Swapping residues in a nanobody against a bacterial peroxiredoxin

The target was a bacterial thioredoxin-dependent peroxiredoxin: MQSGELAPDFELTDQHGTPRSLSGLLTGGLVVLFFYPAAMTAGCGAENRHFRDLANRFATLGAQPVGVSPDPVDKQSRFAAENSLEFPLLSDRDAEVARGFGVRRGFGPLPVKRHTFVLDRDRRVLHVIRSEFRMAAHADRAIEFLRARN

The starting binder was a 124-residue nanobody: EVQLVESGGGLVQPGGSLRLSCAASGRLDDLIFIGWYRQAPGKGRELVAGIRVFTDSTGYADSVKGRFTISRDNAKNTLYLQMNSLRPEDTAVYYCAFVFDYWLLDEVILQTYWGQGTLVTVSS

Here is the predicted structure of the unmutated complex.
Amino acid sequence: MQSGELAPDFELTDQHGTPRSLSGLLTGGLVVLFFYPAAMTAGCGAENRHFRDLANRFATLGAQPVGVSPDPVDKQSRFAAENSLEFPLLSDRDAEVARGFGVRRGFGPLPVKRHTFVLDRDRRVLHVIRSEFRMAAHADRAIEFLRARN
Amino acid sequence: EVQLVESGGGLVQPGGSLRLSCAASGRLDDLIFIGWYRQAPGKGRELVAGIRVFTDSTGYADSVKGRFTISRDNAKNTLYLQMNSLRPEDTAVYYCAFVFDYWLLDEVILQTYWGQGTLVTVSS
């Protein structure tokens, strides 16, 4: 999925058991939707904590981080509690939302690609960050894009 | 370190069966994926079957689905591949792989440890 494309809408359950839709999340502003392969791993922990540490910067820029992974709701809940994550962590058990964004992998080591999408209220993709190795790149480059946009 | 010792390869006729084993020793913290890959002569290495450690989900290449079964024994740190209904196109060197996700110097590093490989030949 590339900049300028229309992202599919979806509904997934967050770490608190609450249904969340992409269109619903977008009513609060821009969404920084980041896909990660598995909660409770070192890399995914680092990525999520970096988004957490930059939460005030995202809020100032009118954007909300939203994480998506194939983990069940209970695991996302534990992950959020252990890492003090307050933004939504969505459970995409079959990776069907990931497939709709073109980031589902086959049966290899990582079930989803580490891609981050900056989305506007019309579900238009404004920017895509692709980094499998640099966990800080997702939040940092999203902020860089958002700052340059204003 | 992680050491992987493979066994179970050999010569078998079409329609036959083999069971591959991969015994792992060493530190297995941060293990995210274990699997069997194969490399046929003149071809690249391909993933045949794997287990995602965190979800315990299994997957298979389409060419082996229904014929091969991956399993593991966590008490013995051993990975298995049961290969049934073998065909000549299954002829390859089979490698087990243990994939780790390390956080180092602000980067994630995927480290794969490989066995030495075990040759499977399917021929009449």
């Amino acid at each position: 999925m590339q900049s300028g494309e229309l992202a599919p809408d979806f509904e997934l359950t967050d770490q608190h058991g609450t249904p969340r839709s992409l269109s619903g999340l977008l009513t609060g502003g821009l969404v920084v939707l980041f896909f990660y392969p598995a909660a409770m791993t070192a890399g995914c922990g680092a990525e999520n904590r970096h988004f957490r540490d930059l939460a005030n910067r995202f809020a100032t820029l009118g954007a909300q981080p939203v994480g998506v992974s194939p983990d069940p709701v209970d695991k996302q809940s534990r992950f959020a509690a252990e890492n003090s994550l307050e933004f939504p962590l969505l459970s995409d058990r079959d990776a069907e939302v990931a497939r709709g964004f073109g980031v589902r992998r086959g049966f290899g080591p990582l079930p989803v690609k580490r891609h981050t999408f900056v989305l506007d209220r019309d579900r238009r993709v404004l920017h895509v960050i692709r980094s499998e190795f640099r966990m800080a790149a997702h939040a940092d480059r999203a902020i860089e894009f958002l700052r340059a946009r204003n | 370190e992680v050491q992987l010792v493979e066994s179970g390869g050999g010569l078998v006729q079409p329609g036959g069966s083999l069971r591959l084993s991969c015994a792992a020793s060493g530190r297995l913290d941060d293990l995210i994926f274990i699997g069997w890959y194969r490399q046929a002569p003149g071809k690249g290495r391909e993933l045949v079957a794997g287990i995602r450690v965190f979800t315990d989900s299994t997957g298979y290449a389409d060419s082996v689905k229904g014929r091969f079964t991956i399993s593991r024994d966590n008490a013995k740190n051993t990975l298995y591949l049961q290969m049934n209904s073998l065909r000549p196109e299954d002829t390859a060197v089979y490698y087990c792989a243990f994939v780790f996700d390390y956080w180092l110097l602000d980067e994630v590093i995927l480290q794969t440890y490989w066995g030495q490989g075990t040759l499977v030949t399917v021929s009449s």

Numbering runs sequentially along each chain, not by an antibody scheme. All structures and binding changes here were computed, and none was measured.

In the starting model, binder F33, L47, R52 and V99 gathered around the target's G106 to P111 loop, while binder F54 lay against target A38 and K75. In CDR3, W103 packed on target A46 and M135, E107 on target R134, and V108 on target G43 and M135, with a backbone hydrogen bond to target F133. Each round altered the best design so far, the incumbent.

Round 1. The swaps were G to P at position 50, G to L at position 59 and L to I at position 110. The glycines had grazed target F107, and the leucine had grazed the target's own L110. The variant ranked worse, with no reliable pose. Larger residues may have crowded the glycine sites, but no single swap could be blamed.

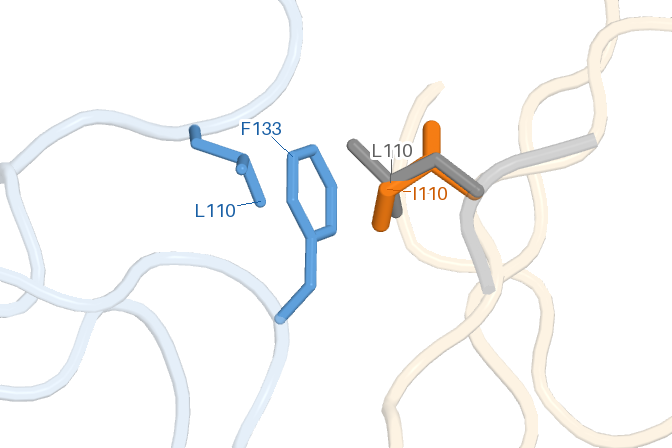
L to I at position 110 near target L110 and F133, with the old side chain gray, the new one orange and target residues blue. Throughout, dashed lines are the polar contacts of just the one model drawn; the text goes by what most predictions agree on, which may be fewer bonds.

Round 2. This round combined F to D at position 33, D to N at position 101 and D to F at position 106. F33 had packed on target G108 and P109; D101 had skimmed target T41 to G43 and R114, and D106 target R134 and M135. The design came out behind in the prediction, and its placement was uncertain. Putting a charge against a nonpolar loop was one plausible cost.

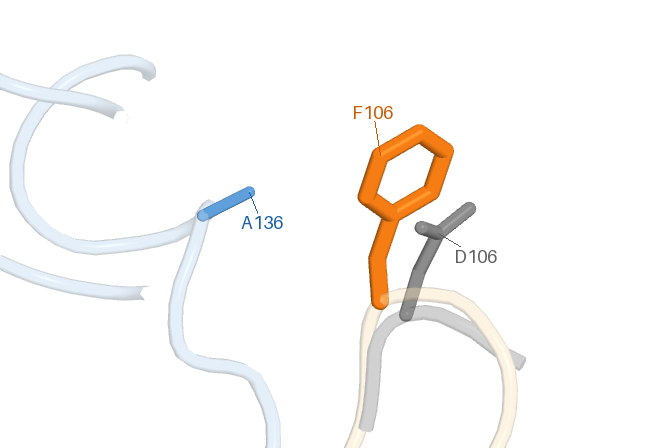
D to F at position 106 near target A136, overlaid on the earlier pose.

Round 3. Next came F to V at position 33, V to G at position 99 and E to D at position 107. The old residues had rested on target G108 and P109, on P109, and on R134, respectively. Together the swaps were expected to hurt, and no dependable pose emerged. Each shortened a side chain, which probably removed packing.

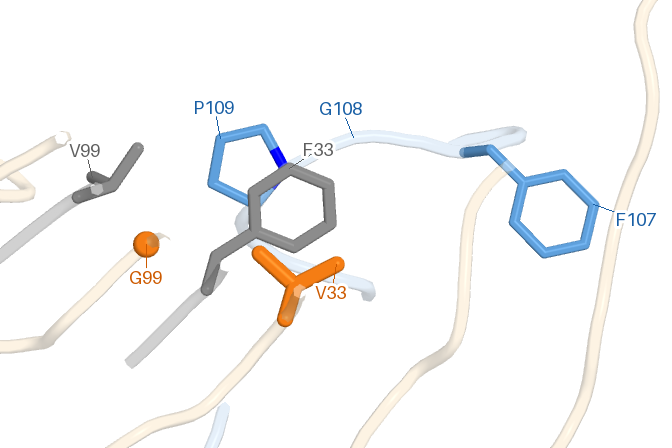
F to V at position 33 and V to G at position 99, with target F107, G108 and P109.

Round 4. The swaps were R to Y at position 52, F to Y at position 54 and D to E at position 101. R52 had hydrogen-bonded to the target's G106 and G108 backbone and packed on its F107 and P111. F54 had touched target A38 and K75, while D101 made only glancing contact. The modelled interface improved, and this became the incumbent. Y52 kept the G108 bond and packed on target G108 and P111. Y54 lay on target M40 and T41, its backbone bonding to target K75. E101 hydrogen-bonded to target T41 and the G43 backbone and formed a salt bridge with target R114. Glutamate's extra reach likely helped, though the swaps shared the credit.

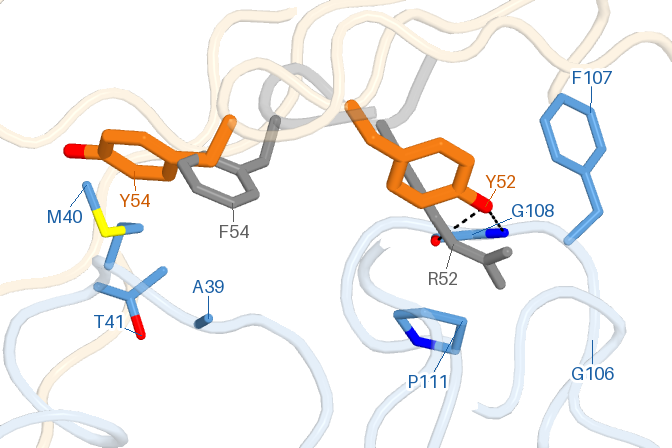
R to Y at position 52 and F to Y at position 54, with target A39 to T41, G106 to G108 and P111.

Round 5. S to R at position 57 replaced a residue with no steady target contact. It was predicted to be neutral and was not kept. R57 formed a salt bridge with target D94 but approached the positive target R93, so attraction and repulsion may have cancelled.

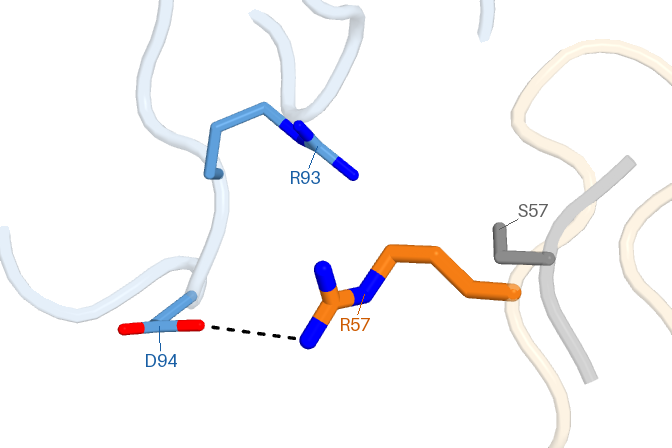
S to R at position 57 beside target R93 and D94.

Round 6. F to M at position 33 accompanied V to T at position 108 and L to N at position 110. F33 had covered target G108 and P109, V108 had packed on target F133 and M135 and bonded to the F133 backbone, and L110 had met target L110 and F133. The variant ranked far worse and could not be placed with confidence. Polar groups probably suited these greasy contacts poorly, and losing the ring may have added to the cost.

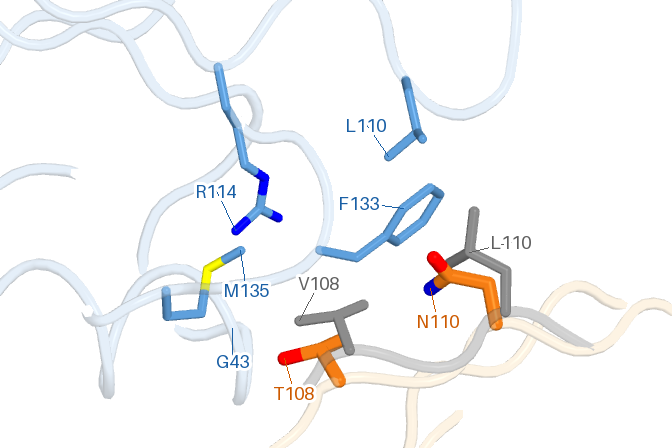
V to T at position 108 and L to N at position 110, overlaid on the earlier pose near target L110, F133 and M135.

Round 7. The swaps were I to S at position 32 and G to N at positions 50 and 59. I32 had brushed target T41, P109 and L110, and the glycines target F107. The prediction put this design far behind, without a trustworthy pose. Such light contacts did not explain the drop; the nanobody's own packing may have suffered.

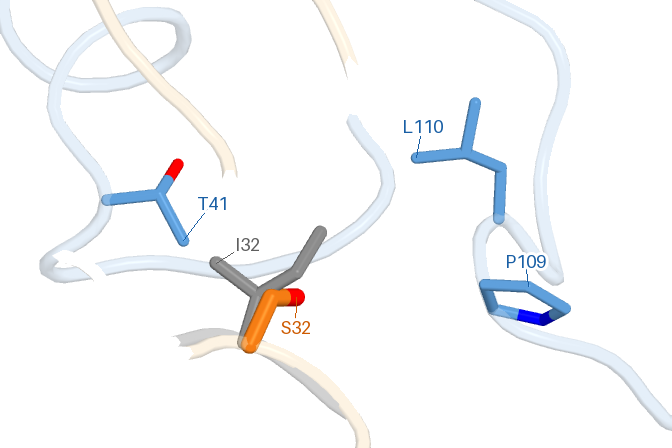
I to S at position 32, overlaid on the earlier pose near target T41, P109 and L110.

Round 8. L to R at position 110 changed a residue packed on target L110 and F133. The ranking hardly moved, and the incumbent stayed. R110 preserved that packing, presumably through its long nonpolar stem, but brought its charge near target R114. Binder I32 gained contact with target L110, while binder E101 lost its hydrogen bonds to target T41 and G43.

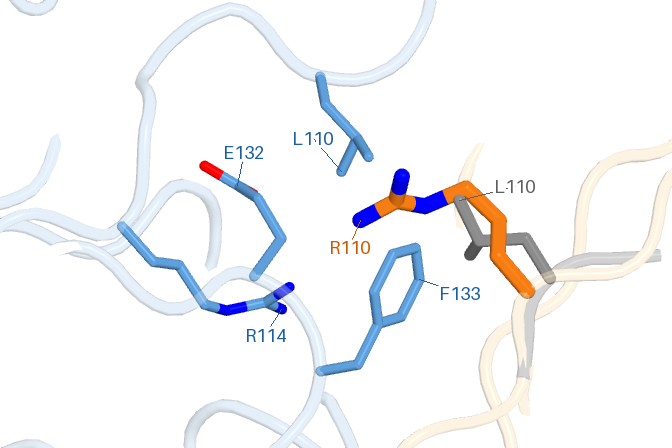
L to R at position 110 among target L110, R114, E132 and F133.

Round 9. Y to N at position 52 was paired with E to D at position 101. Y52 had engaged target G108 and P111, and E101 target T41, G43 and R114. The pair was predicted to be deleterious, leaving no reliable pose. A lost ring, a shorter acid or both could have been responsible.

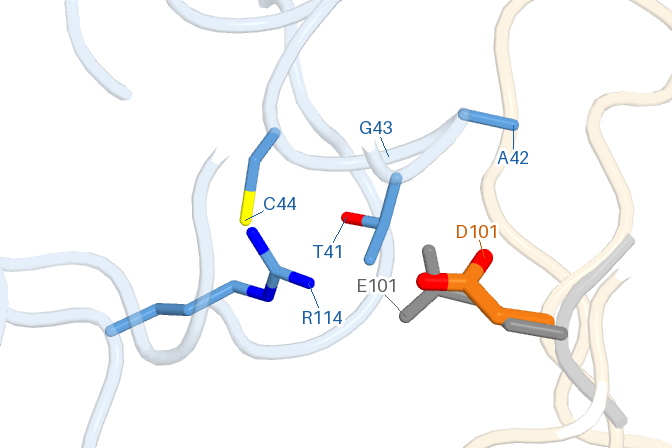
E to D at position 101 near target T41 to C44 and R114.

Round 10. Y to R at position 54 replaced the residue that packed on target M40 and T41 and bonded through its backbone to target K75. The modelled interface deteriorated. R54 packed on target M40 and bonded to its backbone, but the T41 and K75 contacts disappeared. This site seemed to prefer a flat ring to a flexible, charged chain.

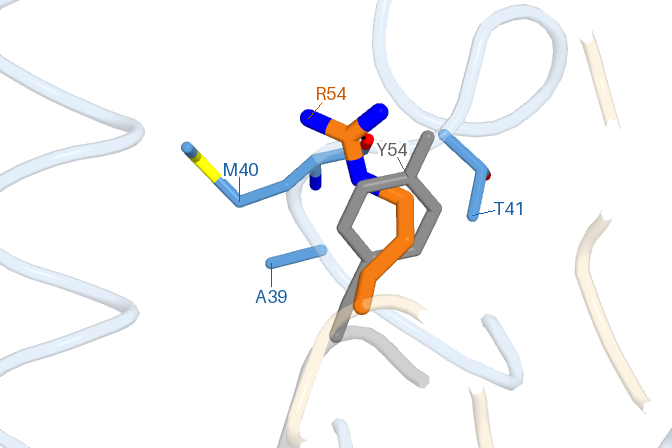
Y to R at position 54 beside target A39, M40 and T41.

Round 11. W to L at position 103 altered a residue resting on target A46. This design ranked better and took over as incumbent. L103 packed on target A42 as well as A46. Binder D106 gained a backbone hydrogen bond with target M135, although binder L110 left target F133. The smaller side chain probably fitted more snugly against the alanine-bearing helix.

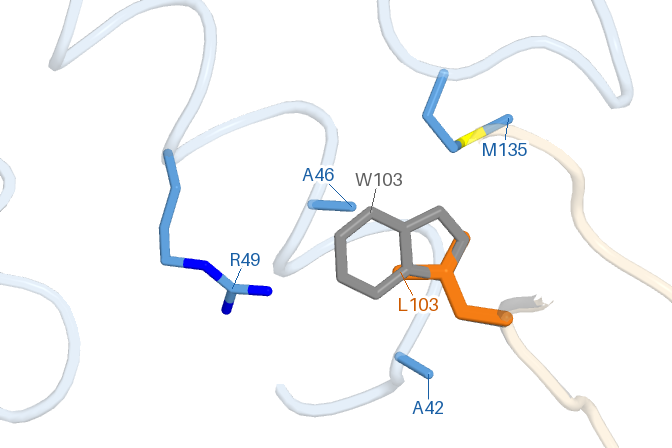
W to L at position 103 with target A42, A46, R49 and M135.

Round 12. The swaps were Y to R at position 52, V to I at position 99 and E to D at position 101. Y52 had covered target G108, P109 and P111, V99 had touched target P109, and E101 had bonded to target T41, G43 and R114. The variant came out behind in the prediction. I99 still met P109, and R52 bonded to the target's G106 and G108 backbone but packed only on P111. D101 lost the hydrogen bonds and salt bridge, and binder I32 and L110 lost packing. This suggested that Y52, E101 or both mattered.

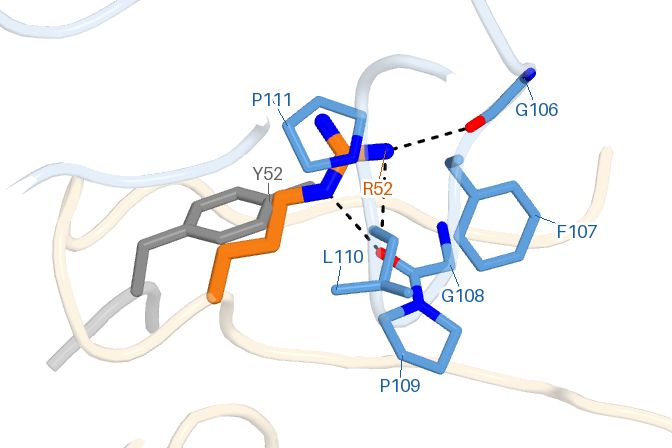
Y to R at position 52 against the target's G106 to P111 loop.

Round 13. D to G at position 106 came with E to P at position 107. D106 had shared a backbone hydrogen bond with target M135, and E107 had packed on target R134. The combination was expected to hurt. Those contacts faded and the new residues only grazed the target, though binder L110 regained target F133. Flexible glycine beside rigid proline may have reshaped CDR3.

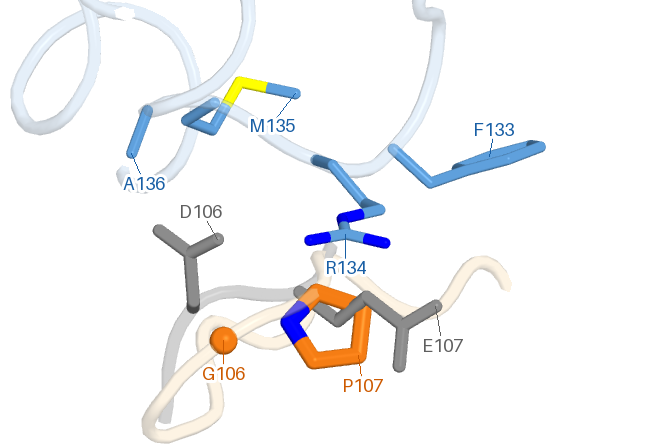
D to G at position 106 and E to P at position 107, with target F133 to A136.

Round 14. The swaps were D to G at position 30, which had no steady target contact, and T to S at position 55, which had packed on target D71 and P72. The pair was predicted to be beneficial and was carried forward. G30 still made no steady contact, and S55 only skimmed the target. Binder Y54, however, traded target T41 for packing on A39 and K75 and a hydrogen bond to the K75 backbone. Either swap might have let that ring settle better.

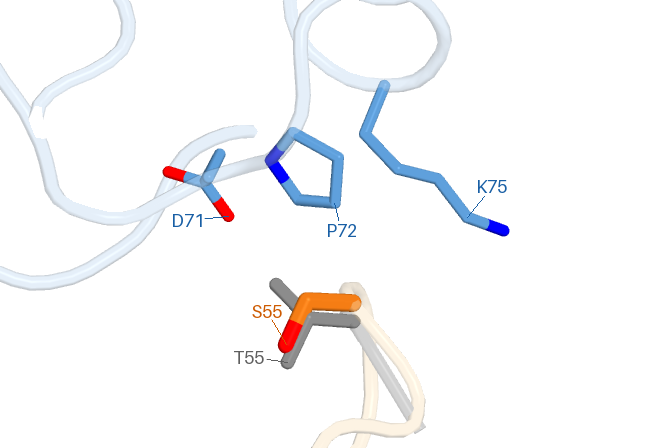
T to S at position 55 near target D71, P72 and K75.

Round 15. This round joined Y to W at position 52, Y to R at position 54 and D to N at position 106. Y52 had lain on target G108, P109 and P111. Y54 had packed on target A39, M40 and K75 and bonded to the target's K75 and F79 backbone, while D106 now only brushed target F133 to M135. The result ranked far worse. W52 added contacts along the target loop, N106 bonded to the target M135 backbone, and binder E107 formed a salt bridge with target R134. Yet R54 lost the ring's packing, a likely cost given round 10. New contacts were no guarantee of a better prediction.

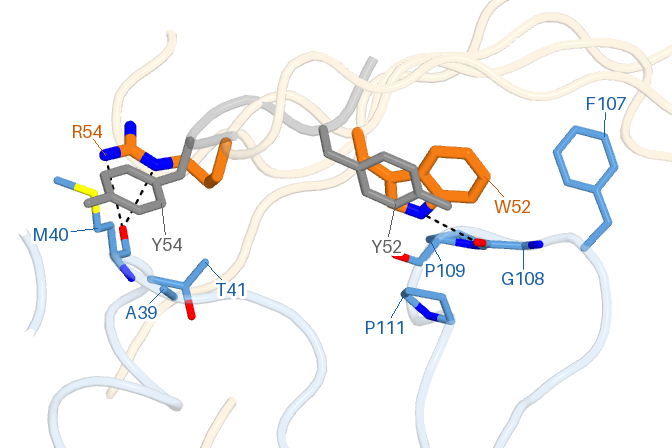
Y to W at position 52 and Y to R at position 54, with target A39 to T41, F107 to P109 and P111.

Round 16. Y to F at position 54 was combined with L to I at position 110. Y54 had engaged target A39, M40, K75 and F79, and L110 the target's L110. The prediction was essentially unchanged, so the incumbent stood. F54 lost the hydroxyl's hydrogen bonds but kept the packing and added target R78, while I110 retained its contact. The ring appeared to matter more than the hydroxyl.

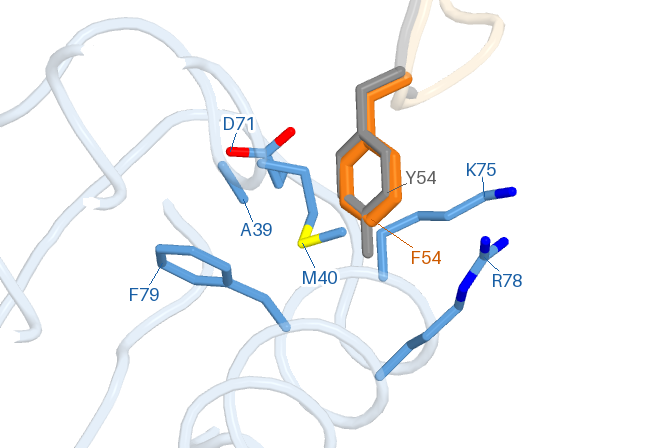
Y to F at position 54 among target A39, M40, D71, K75, R78 and F79.

The best design was the one from round 14, carrying G30, Y52, Y54, S55, E101 and L103. It ranked far better than the start and had a confidently predicted interface.

Its sequence was: EVQLVESGGGLVQPGGSLRLSCAASGRLDGLIFIGWYRQAPGKGRELVAGIYVYSDSTGYADSVKGRFTISRDNAKNTLYLQMNSLRPEDTAVYYCAFVFEYLLLDEVILQTYWGQGTLVTVSS

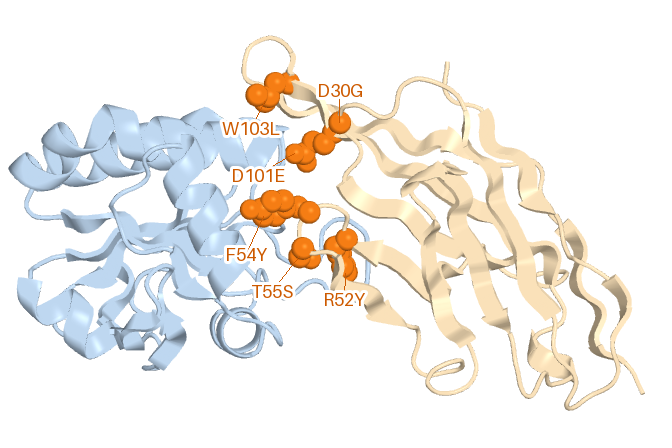
The final complex, with the target pale blue, the binder pale orange and side chains that differ from the start as orange spheres.

Against this target, the predictions favored an aromatic ring at binder position 54, against target A39, M40 and K75, and leucine over tryptophan at 103, against target A42 and A46. The best designs covered the target's F107 to P111 loop with binder F33, L47, Y52 and V99, reached target R114 with glutamate at 101, and held target F133 and M135 with V108, though these positions were never tested singly. Position 110 tolerated side chains with nonpolar bulk. The clearest thing to avoid was arginine at 54. Combinations that replaced F33, enlarged G50 and G59, shortened E101 or put glycine and proline at 106 and 107 were also disfavored.